Tuning a minibinder against an SRPBCC protein

The target is an SRPBCC domain-containing protein from Planococcaceae: MSAKKTISRVEGLELIMERSFDAPKERVYSMFIEPDHIVRWWGPNGWETTVYKMEVKPGGVWHYCMRSPEGQEAWGKSIYREVDPPDRLVYVDAFSDEQGNEVTGMPVMLITLDFSSEGPGSKVISRTAFETQEELQKIIDMQAVEGMTETYDRLDNYLKEQQQS

The starting minibinder is: SEEIERIKEQILELFDRVEERMRERGASSAARQLFRFLKAFAAWLFASENPKVRSLRFIRRELYKLLREEFGEVDEEEEEAEEEEEREQ

Structure prediction before any mutation:
């Protein structure tokens, strides 16, 4: 299989995305929780991520910035709910400013990641839950599926880089 | 396409208008954060080979809304854009 596909669908108030990787689930899980890794792959193509805080525990904060080549900044802040390596990660995610204040008018999302083995590789199932259809539609209109697909492609490439080192 | 380029030009003009208003009058923290986010999102879309018209219209709609709610500006272009979007649903 030369290329993995990201599959997406909507079920009720949830956006569901699925992606397989050619690495064990333990390794893929570590890519989501270690700052030195997440800065290498998180974000759409061409953007660079920096981590301001990453306390990977229930109630802990993940606060980060994605910066475009032209210098535009998009900030995010997550509060972890469940941290169950190597199987599950749950957090509440929001668009934010550099001080960690939520951007008014943008959705707040409950994200559940489930990691499972798939032969010698793994599968990640992401469930993003919204309070309303309007919020879900807003995220779809922002091309979140396309942006996250780019992000998963970058993770796939990063995992391949690590195997070569 | 001509439609994609037209909407991109409208978005750039709206960014300039909002920046000017913010310099002249200041703005709430919430408005500044939304504006900064929309600029970042537009940067990503403008760099894309195949941006979706729906996504560009979303940015345009949010910018018109920001001008109306933060600065009290209501204009004919917003109404025309909304009518256009409704016809194409």
């Amino acid at each position: 299989m030369s290329a993995k596909k990201t599959i997406s669908r909507v079920e009720g108030l949830e956006l569901i995305m699925e992606r397989s990787f050619d690495a064990p689930k333990e390794r893929v899980y570590s890519m989501f929780i270690e700052p030195d890794h997440i800065v290498r792959w998180w974000g759409p193509n061409g953007w660079e991520t920096t981590v301001y805080k990453m306390e990977v525990k229930p109630g802990g904060v993940w606060h980060y910035c994605m910066r475009s080549p032209e210098g535009q900044e998009a900030w995010g802040k997550s509060i972890y709910r469940e941290v169950d390596p190597p199987d599950r990660l749950v957090y509440v995610d929001a668009f934010s400013d550099e001080q960690g204040n939520e951007v008014t008018g943008m959705p707040v999302m409950l994200i559940t990641l489930d990691f499972s083995s798939e032969g010698p590789g793994s599968k990640v199932i992401s469930r993003t839950a919204f309070e309303t259809q309007e919020e879900l539609q807003k995220i779809i209109d922002m091309q979140a599926v396309e942006g996250m697909t780019e992000t998963y492609d970058r993770l796939d490439n990063y995992l391949k880089e690590q195997q070569q080192s | 396409s001509e439609e994609i380029e037209r909407i991109k030009e409208q978005i750039l003009e709206l960014f300039d208008r909002v920046e000017e208003r913010m310099r002249e009058r200041g703005a709430s923290s919430a408005a500044r954060q939304l504006f900064r986010f929309l600029k970042a999102f537009a940067a990503w879309l403008f760099a894309s080979e195949n941006p979706k018209v729906r996504s560009l219209r979303f940015i345009r709609r949010e910018l018109y809304k920001l001008l109306r709610e933060e600065f009290g500006e209501v204009d004919e272009e917003e109404e025309e854009a909304e009518e256009e979007e409704e016809r194409e649903q």

All structures and effects described here are a model's predictions, plausible but untested by experiment.

What does S48L do to a binder loop where Ser48 has no lasting contact with the target?

Result: Predicted binding hardly moves, so the starting design remains the baseline, the best so far. Leu48 only grazes the target's Gln143 and Glu150, probably burying little surface.

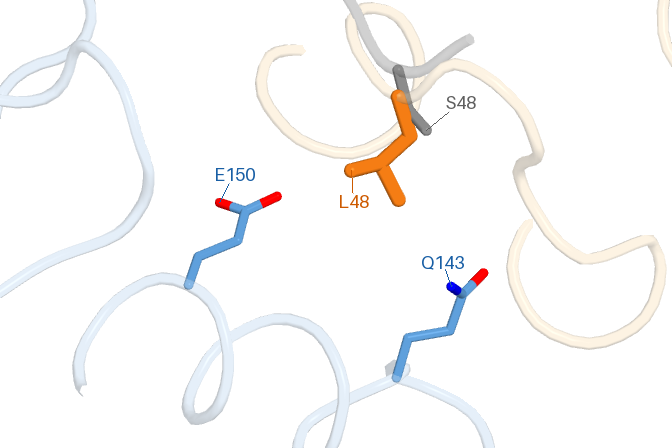
S48L, with the old side chain gray, the new one orange, and target residues Gln143 and Glu150 blue. The close-ups each come from a single predicted structure, whose polar contacts are dashed; the text follows the consensus of the predictions, so the two can differ.

The binder's loop residue Lys52 rests against target Gln143, hydrogen bonds to it through the backbone, and forms a salt bridge with Glu146. How does K52H fare?

Result: The swap is computed to be neutral and is dropped. His52 keeps the Gln143 contacts, and a hydrogen bond to Glu146 may make up for the salt bridge.

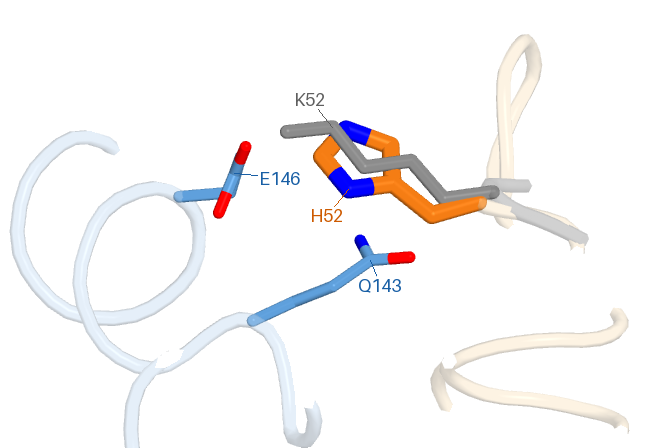
K52H beside target Gln143 and Glu146.

Next door in the binder, Pro51 just brushes target Gln143. What comes of P51V?

Result: This design is predicted to bind better and becomes the baseline. Val51 touches Gln143 just as lightly, so its contacts do not explain the gain. Elsewhere, binder Phe58 trades target Asp141 for Met106; perhaps removing proline lets the loop and following helix settle differently.

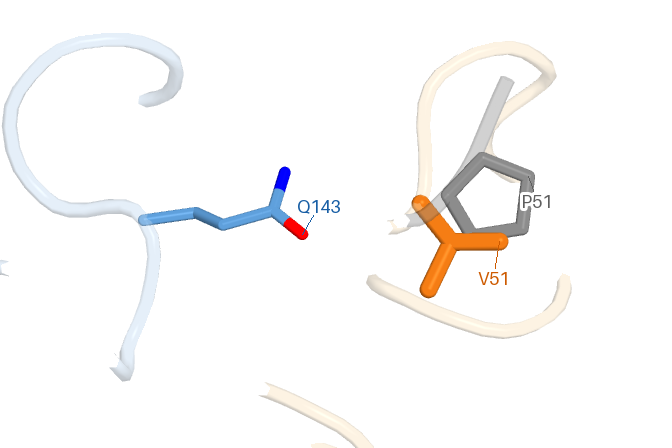
P51V near target Gln143.

On the binder's second helix, Arg36 skims the target's acidic Glu73, Asp97 and Glu98. Does R36K matter?

Result: Computed binding is about level, and Arg36 stays. Lysine keeps the charge and grazes only Glu73, apparently exchanging one marginal contact for another.

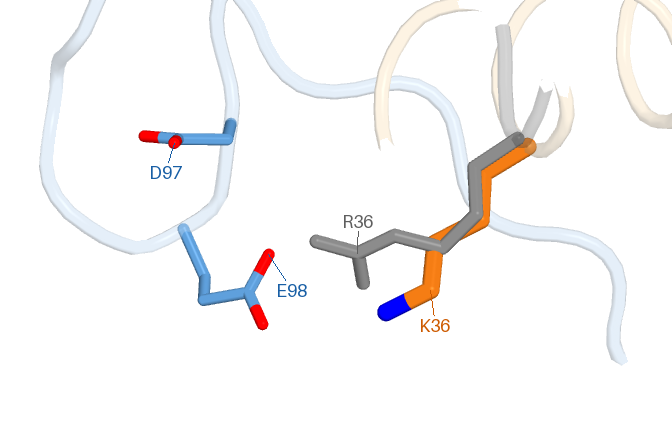
R36K with target Asp97 and Glu98.

Phe37, on the same helix, nestles against the target's hydrophobic Phe95, Met106 and Met142. What happens with the larger ring of F37W?

Result: The variant is predicted to bind worse and is discarded. Trp37 keeps Phe95 and Met142 and reaches target Ala74, but loses Met106, suggesting that phenylalanine's shape suits this patch better.

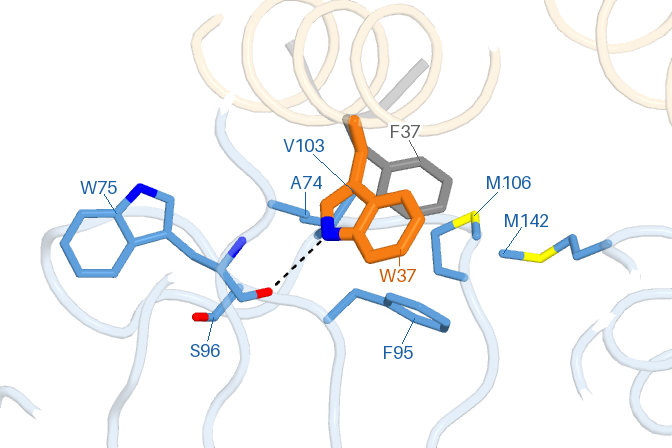
F37W among target residues including Ala74, Phe95, Met106 and Met142.

Binder Ala40 sits against target Ala74, while Arg54, on the third helix, forms a salt bridge with target Asp141. What about A40V/R54Y?

Result: There is no clear predicted change, and the baseline stands. Val40 adds target Trp47 and Glu73, while Tyr54 lies against Asp141 and Gln143 and hydrogen bonds to Glu146. The salt bridges from binder positions 52 and 54 disappear, possibly cancelling the added packing.

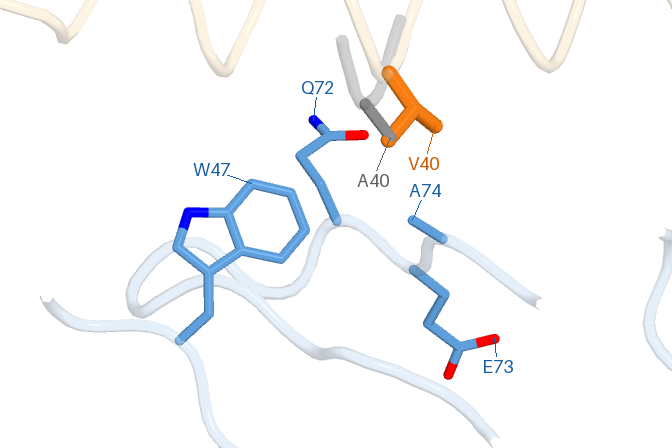
A40V with target Trp47, Gln72, Glu73 and Ala74.

In the binder, Phe37 occupies the hydrophobic patch, Phe41 meets target Met142, Arg36 skims the acidic residues, and Glu62 grazes target Met106. How does R36E/F37R/F41Y/E62D turn out?

Result: The set is computed to be unfavorable and is left behind. Tyr41 hydrogen bonds to the Met142 backbone and Asp62 pairs with target Lys138, but Arg37 retains only Phe95. A charge in a greasy patch is a plausible cause, though this round cannot separate the swaps.

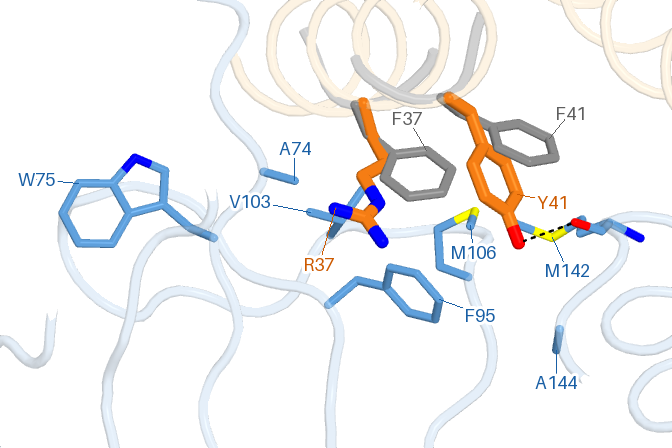
F37R and F41Y among target residues including Phe95, Val103, Met106 and Met142.

Binder Ser48 still lacks a steady partner. What does S48L do now that Val51 is present?

Result: Again the predicted binding is much the same, and serine stays. As before, leucine scarcely reaches target Gln143 and Glu150.

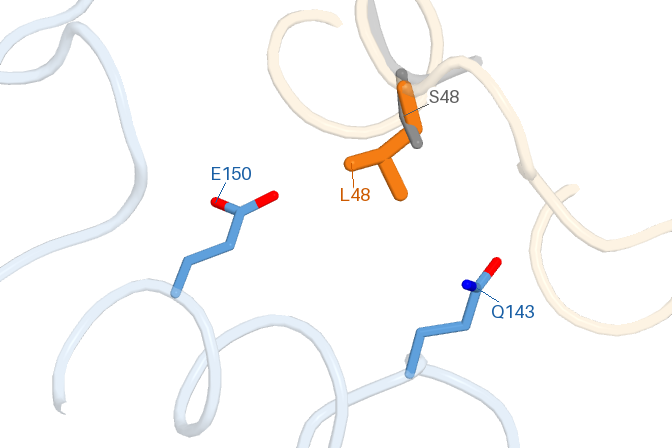
S48L near target Gln143 and Glu150.

Ser55, on the binder's third helix, hydrogen bonds to target Gln143 and the backbone of Asp141. What follows when S55A removes its hydroxyl?

Result: The computed effect is negligible, and the swap is not kept. Ala55 still leans on Gln143 and bonds to Asp141 backbone to backbone, so the hydroxyl seems dispensable.

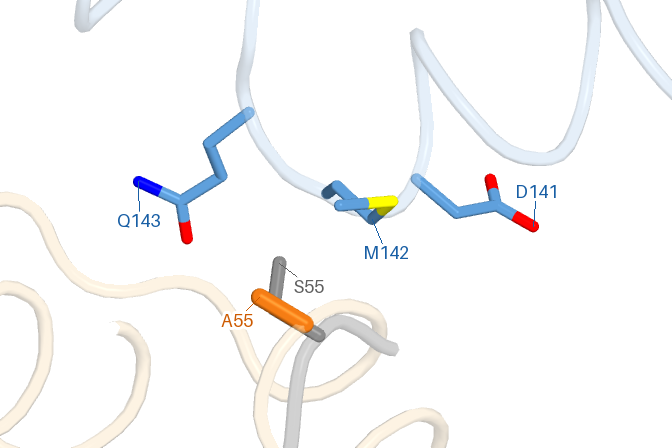
S55A with target Asp141, Met142 and Gln143.

Binder Gln33 hydrogen bonds to target Asp97, and Phe58 lies against target Met106, Lys138 and Met142. Binder Lys39 grazes target Gln72, while Tyr64 has no steady contact. What does Q33R/K39D/F58L/Y64L bring?

Result: The combination is computed to be favorable, and all four swaps enter the baseline. Arg33 forms a salt bridge with Asp97, rests on target Asn101 and hydrogen bonds to the Glu102 backbone. Leu58 exchanges Met106 for Asp141, and binder Glu62 now engages Met106 and Lys138. A long cationic side chain should suit the acidic loop around Asp97, but no swap can be credited alone.

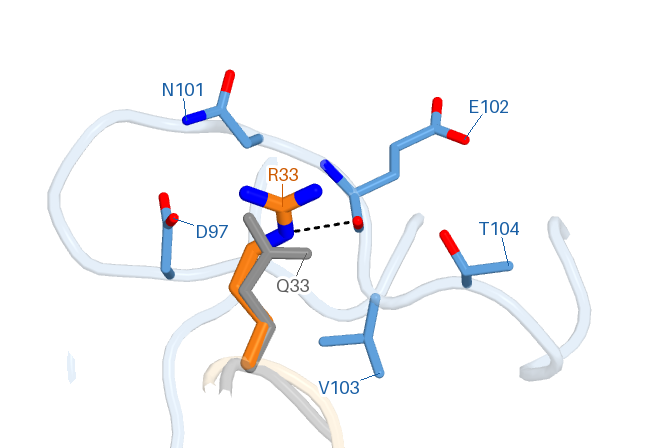
Q33R with target Asp97, Asn101, Glu102, Val103 and Thr104.

Binder Phe37 now touches target Phe95, Val103, Met106 and Met142, and Leu45, further along its helix, meets target Gln143. What is the effect of F37L/L45Q?

Result: The pair is predicted to bind far worse and is rejected. The model cannot place the binder reliably, so there are no new contacts to read. Reduced hydrophobic packing at both sites may be responsible.

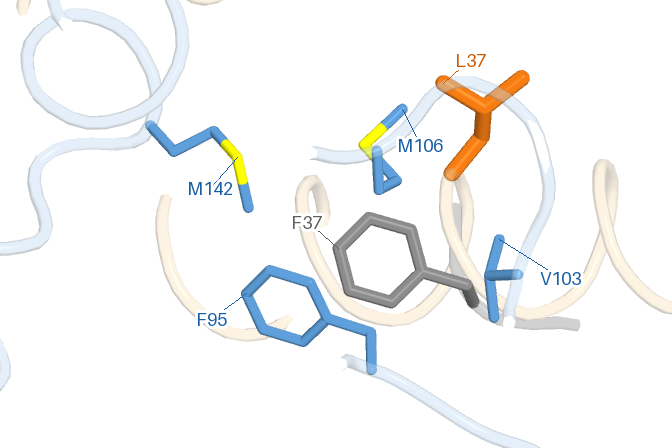
F37L overlaid on the baseline's pose, with target Phe95, Val103, Met106 and Met142.

With binder Phe37 in that patch and Ala40 against target Trp47 and Ala74, what if F37G/A40V shrinks one and enlarges the other?

Result: This is computed to be strongly unfavorable, with no dependable bound arrangement, and the baseline holds. Val40 was tolerated earlier alongside R54Y, so suspicion falls on glycine, which removes the ring and tends to destabilize helices.

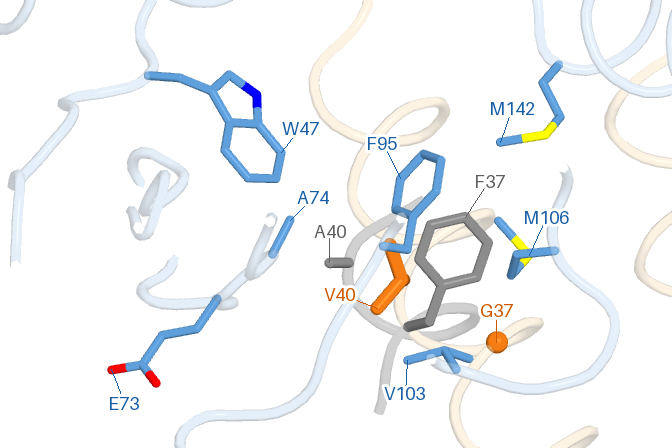
F37G/A40V with target Trp47, Glu73, Ala74, Phe95, Val103, Met106 and Met142.

How about R33N/F37L/A40F/E62W, which alters those same two binder sites, along with Arg33 at the target's acidic loop and Glu62 at its Met106 and Lys138?

Result: Predicted binding is worse, and none of the swaps is kept. Phe40 spreads across the target from Trp47 to Gln72, and Trp62 adds Met142. However, Leu37 loses Met142, Asn33 keeps only a hydrogen bond to Asp97, and the salt bridges at 33 and 62 vanish. The extra bulk apparently fails to repay those losses.

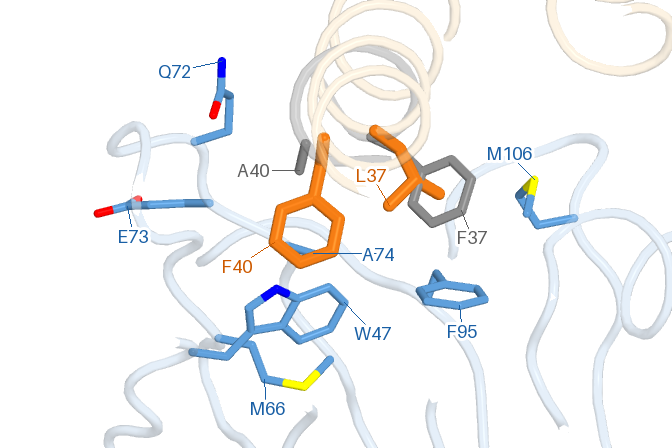
F37L/A40F with target Trp47, Met66, Gln72, Glu73, Ala74, Phe95 and Met106.

Binder Phe41 contacts target Met142, and Glu62 still meets target Met106 and Lys138. Where does F41H/E62A lead?

Result: It is predicted to bind about as well as the baseline, which is retained. His41 stays against Met142 and hydrogen bonds to its backbone, while Ala62 loses contact. The changes may offset each other, or both may matter little.

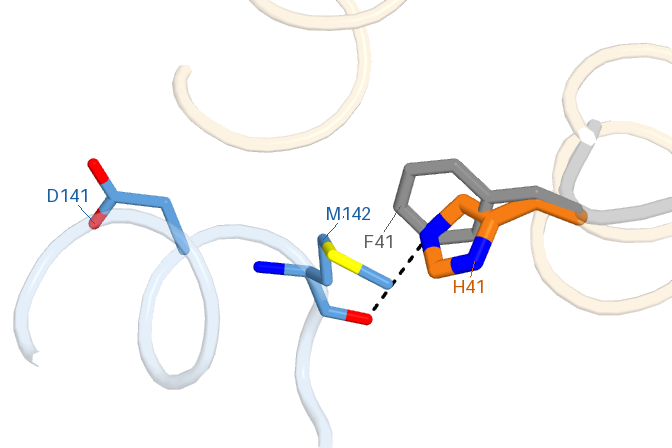
F41H beside target Asp141 and Met142.

Binder Leu45 and Ser55 both touch target Gln143, and Ser55 also bonds to the Asp141 backbone. What does trimming them with L45A/S55G do?

Result: Computed binding is essentially unchanged, and the baseline stays. Both new residues nearly lose touch with the target, suggesting that the old contacts are optional, although binder Trp44 may compensate with a new hydrogen bond to the target's Met142 backbone.

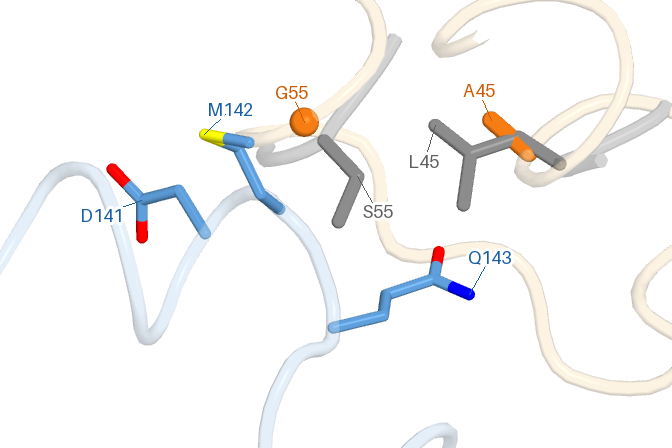
L45A/S55G with target Asp141, Met142 and Gln143.

Binder Phe41 rests on target Met142, while Lys52 holds target Gln143 and Glu146. How does F41L/K52R compare?

Result: The pair is predicted to bind better and is adopted. Leu41 keeps Met142, and Arg52 preserves lysine's contacts while adding a hydrogen bond to the target's Ile140 backbone. Binder Trp44 also bonds to the Met142 backbone. Arginine's extra hydrogen bond donors may help, but neither swap is tested alone.

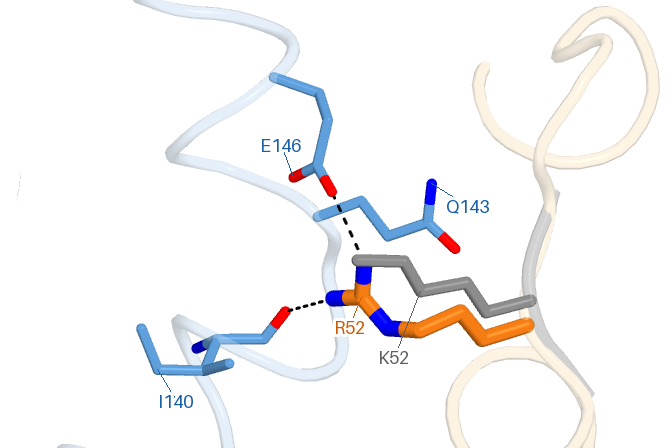
K52R with target Ile140, Gln143 and Glu146.

The best design carries Q33R/K39D/F41L/P51V/K52R/F58L/Y64L and is predicted to bind far better than the start: SEEIERIKEQILELFDRVEERMRERGASSAARRLFRFLDALAAWLFASENVRVRSLRLIRRELLKLLREEFGEVDEEEEEAEEEEEREQ

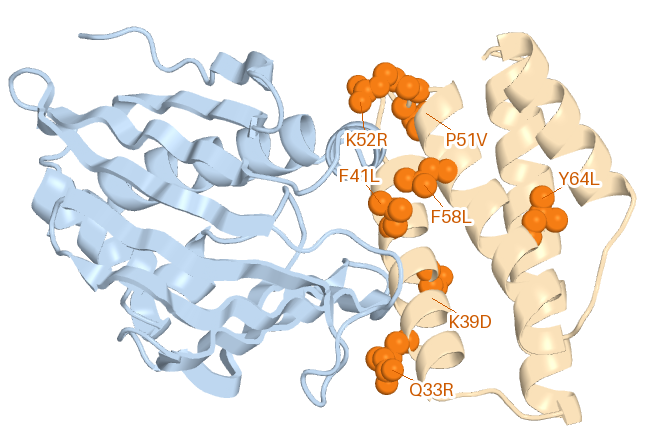
The final complex, with the target pale blue, the binder pale orange, and side chains changed from the start as orange spheres.

For this target, the predictions favor a hydrophobic center on the binder's second and third helices. Phenylalanine at 37 fits the target's Phe95, Val103, Met106 and Met142, supported by leucines at 41 and 58 against Met142. Binder Trp44 covers target Pro44, Glu146, Gly147 and Glu150, though it is never varied.

Around that center, the favored design places arginine at 33 and 52, each reaching both an acidic side chain and the backbone of the target; both arrive with other swaps, so their individual worth is inferred. Binder Arg54 and Glu62 add salt bridges that appear replaceable, and valine is preferred to proline at 51.

Above all, the predictions argue against replacing Phe37, since every design with tryptophan, arginine, leucine or glycine there fares worse. They show no reward for leucine at 48 or for the combinations that enlarge Ala40, so added contact alone is a poor guide.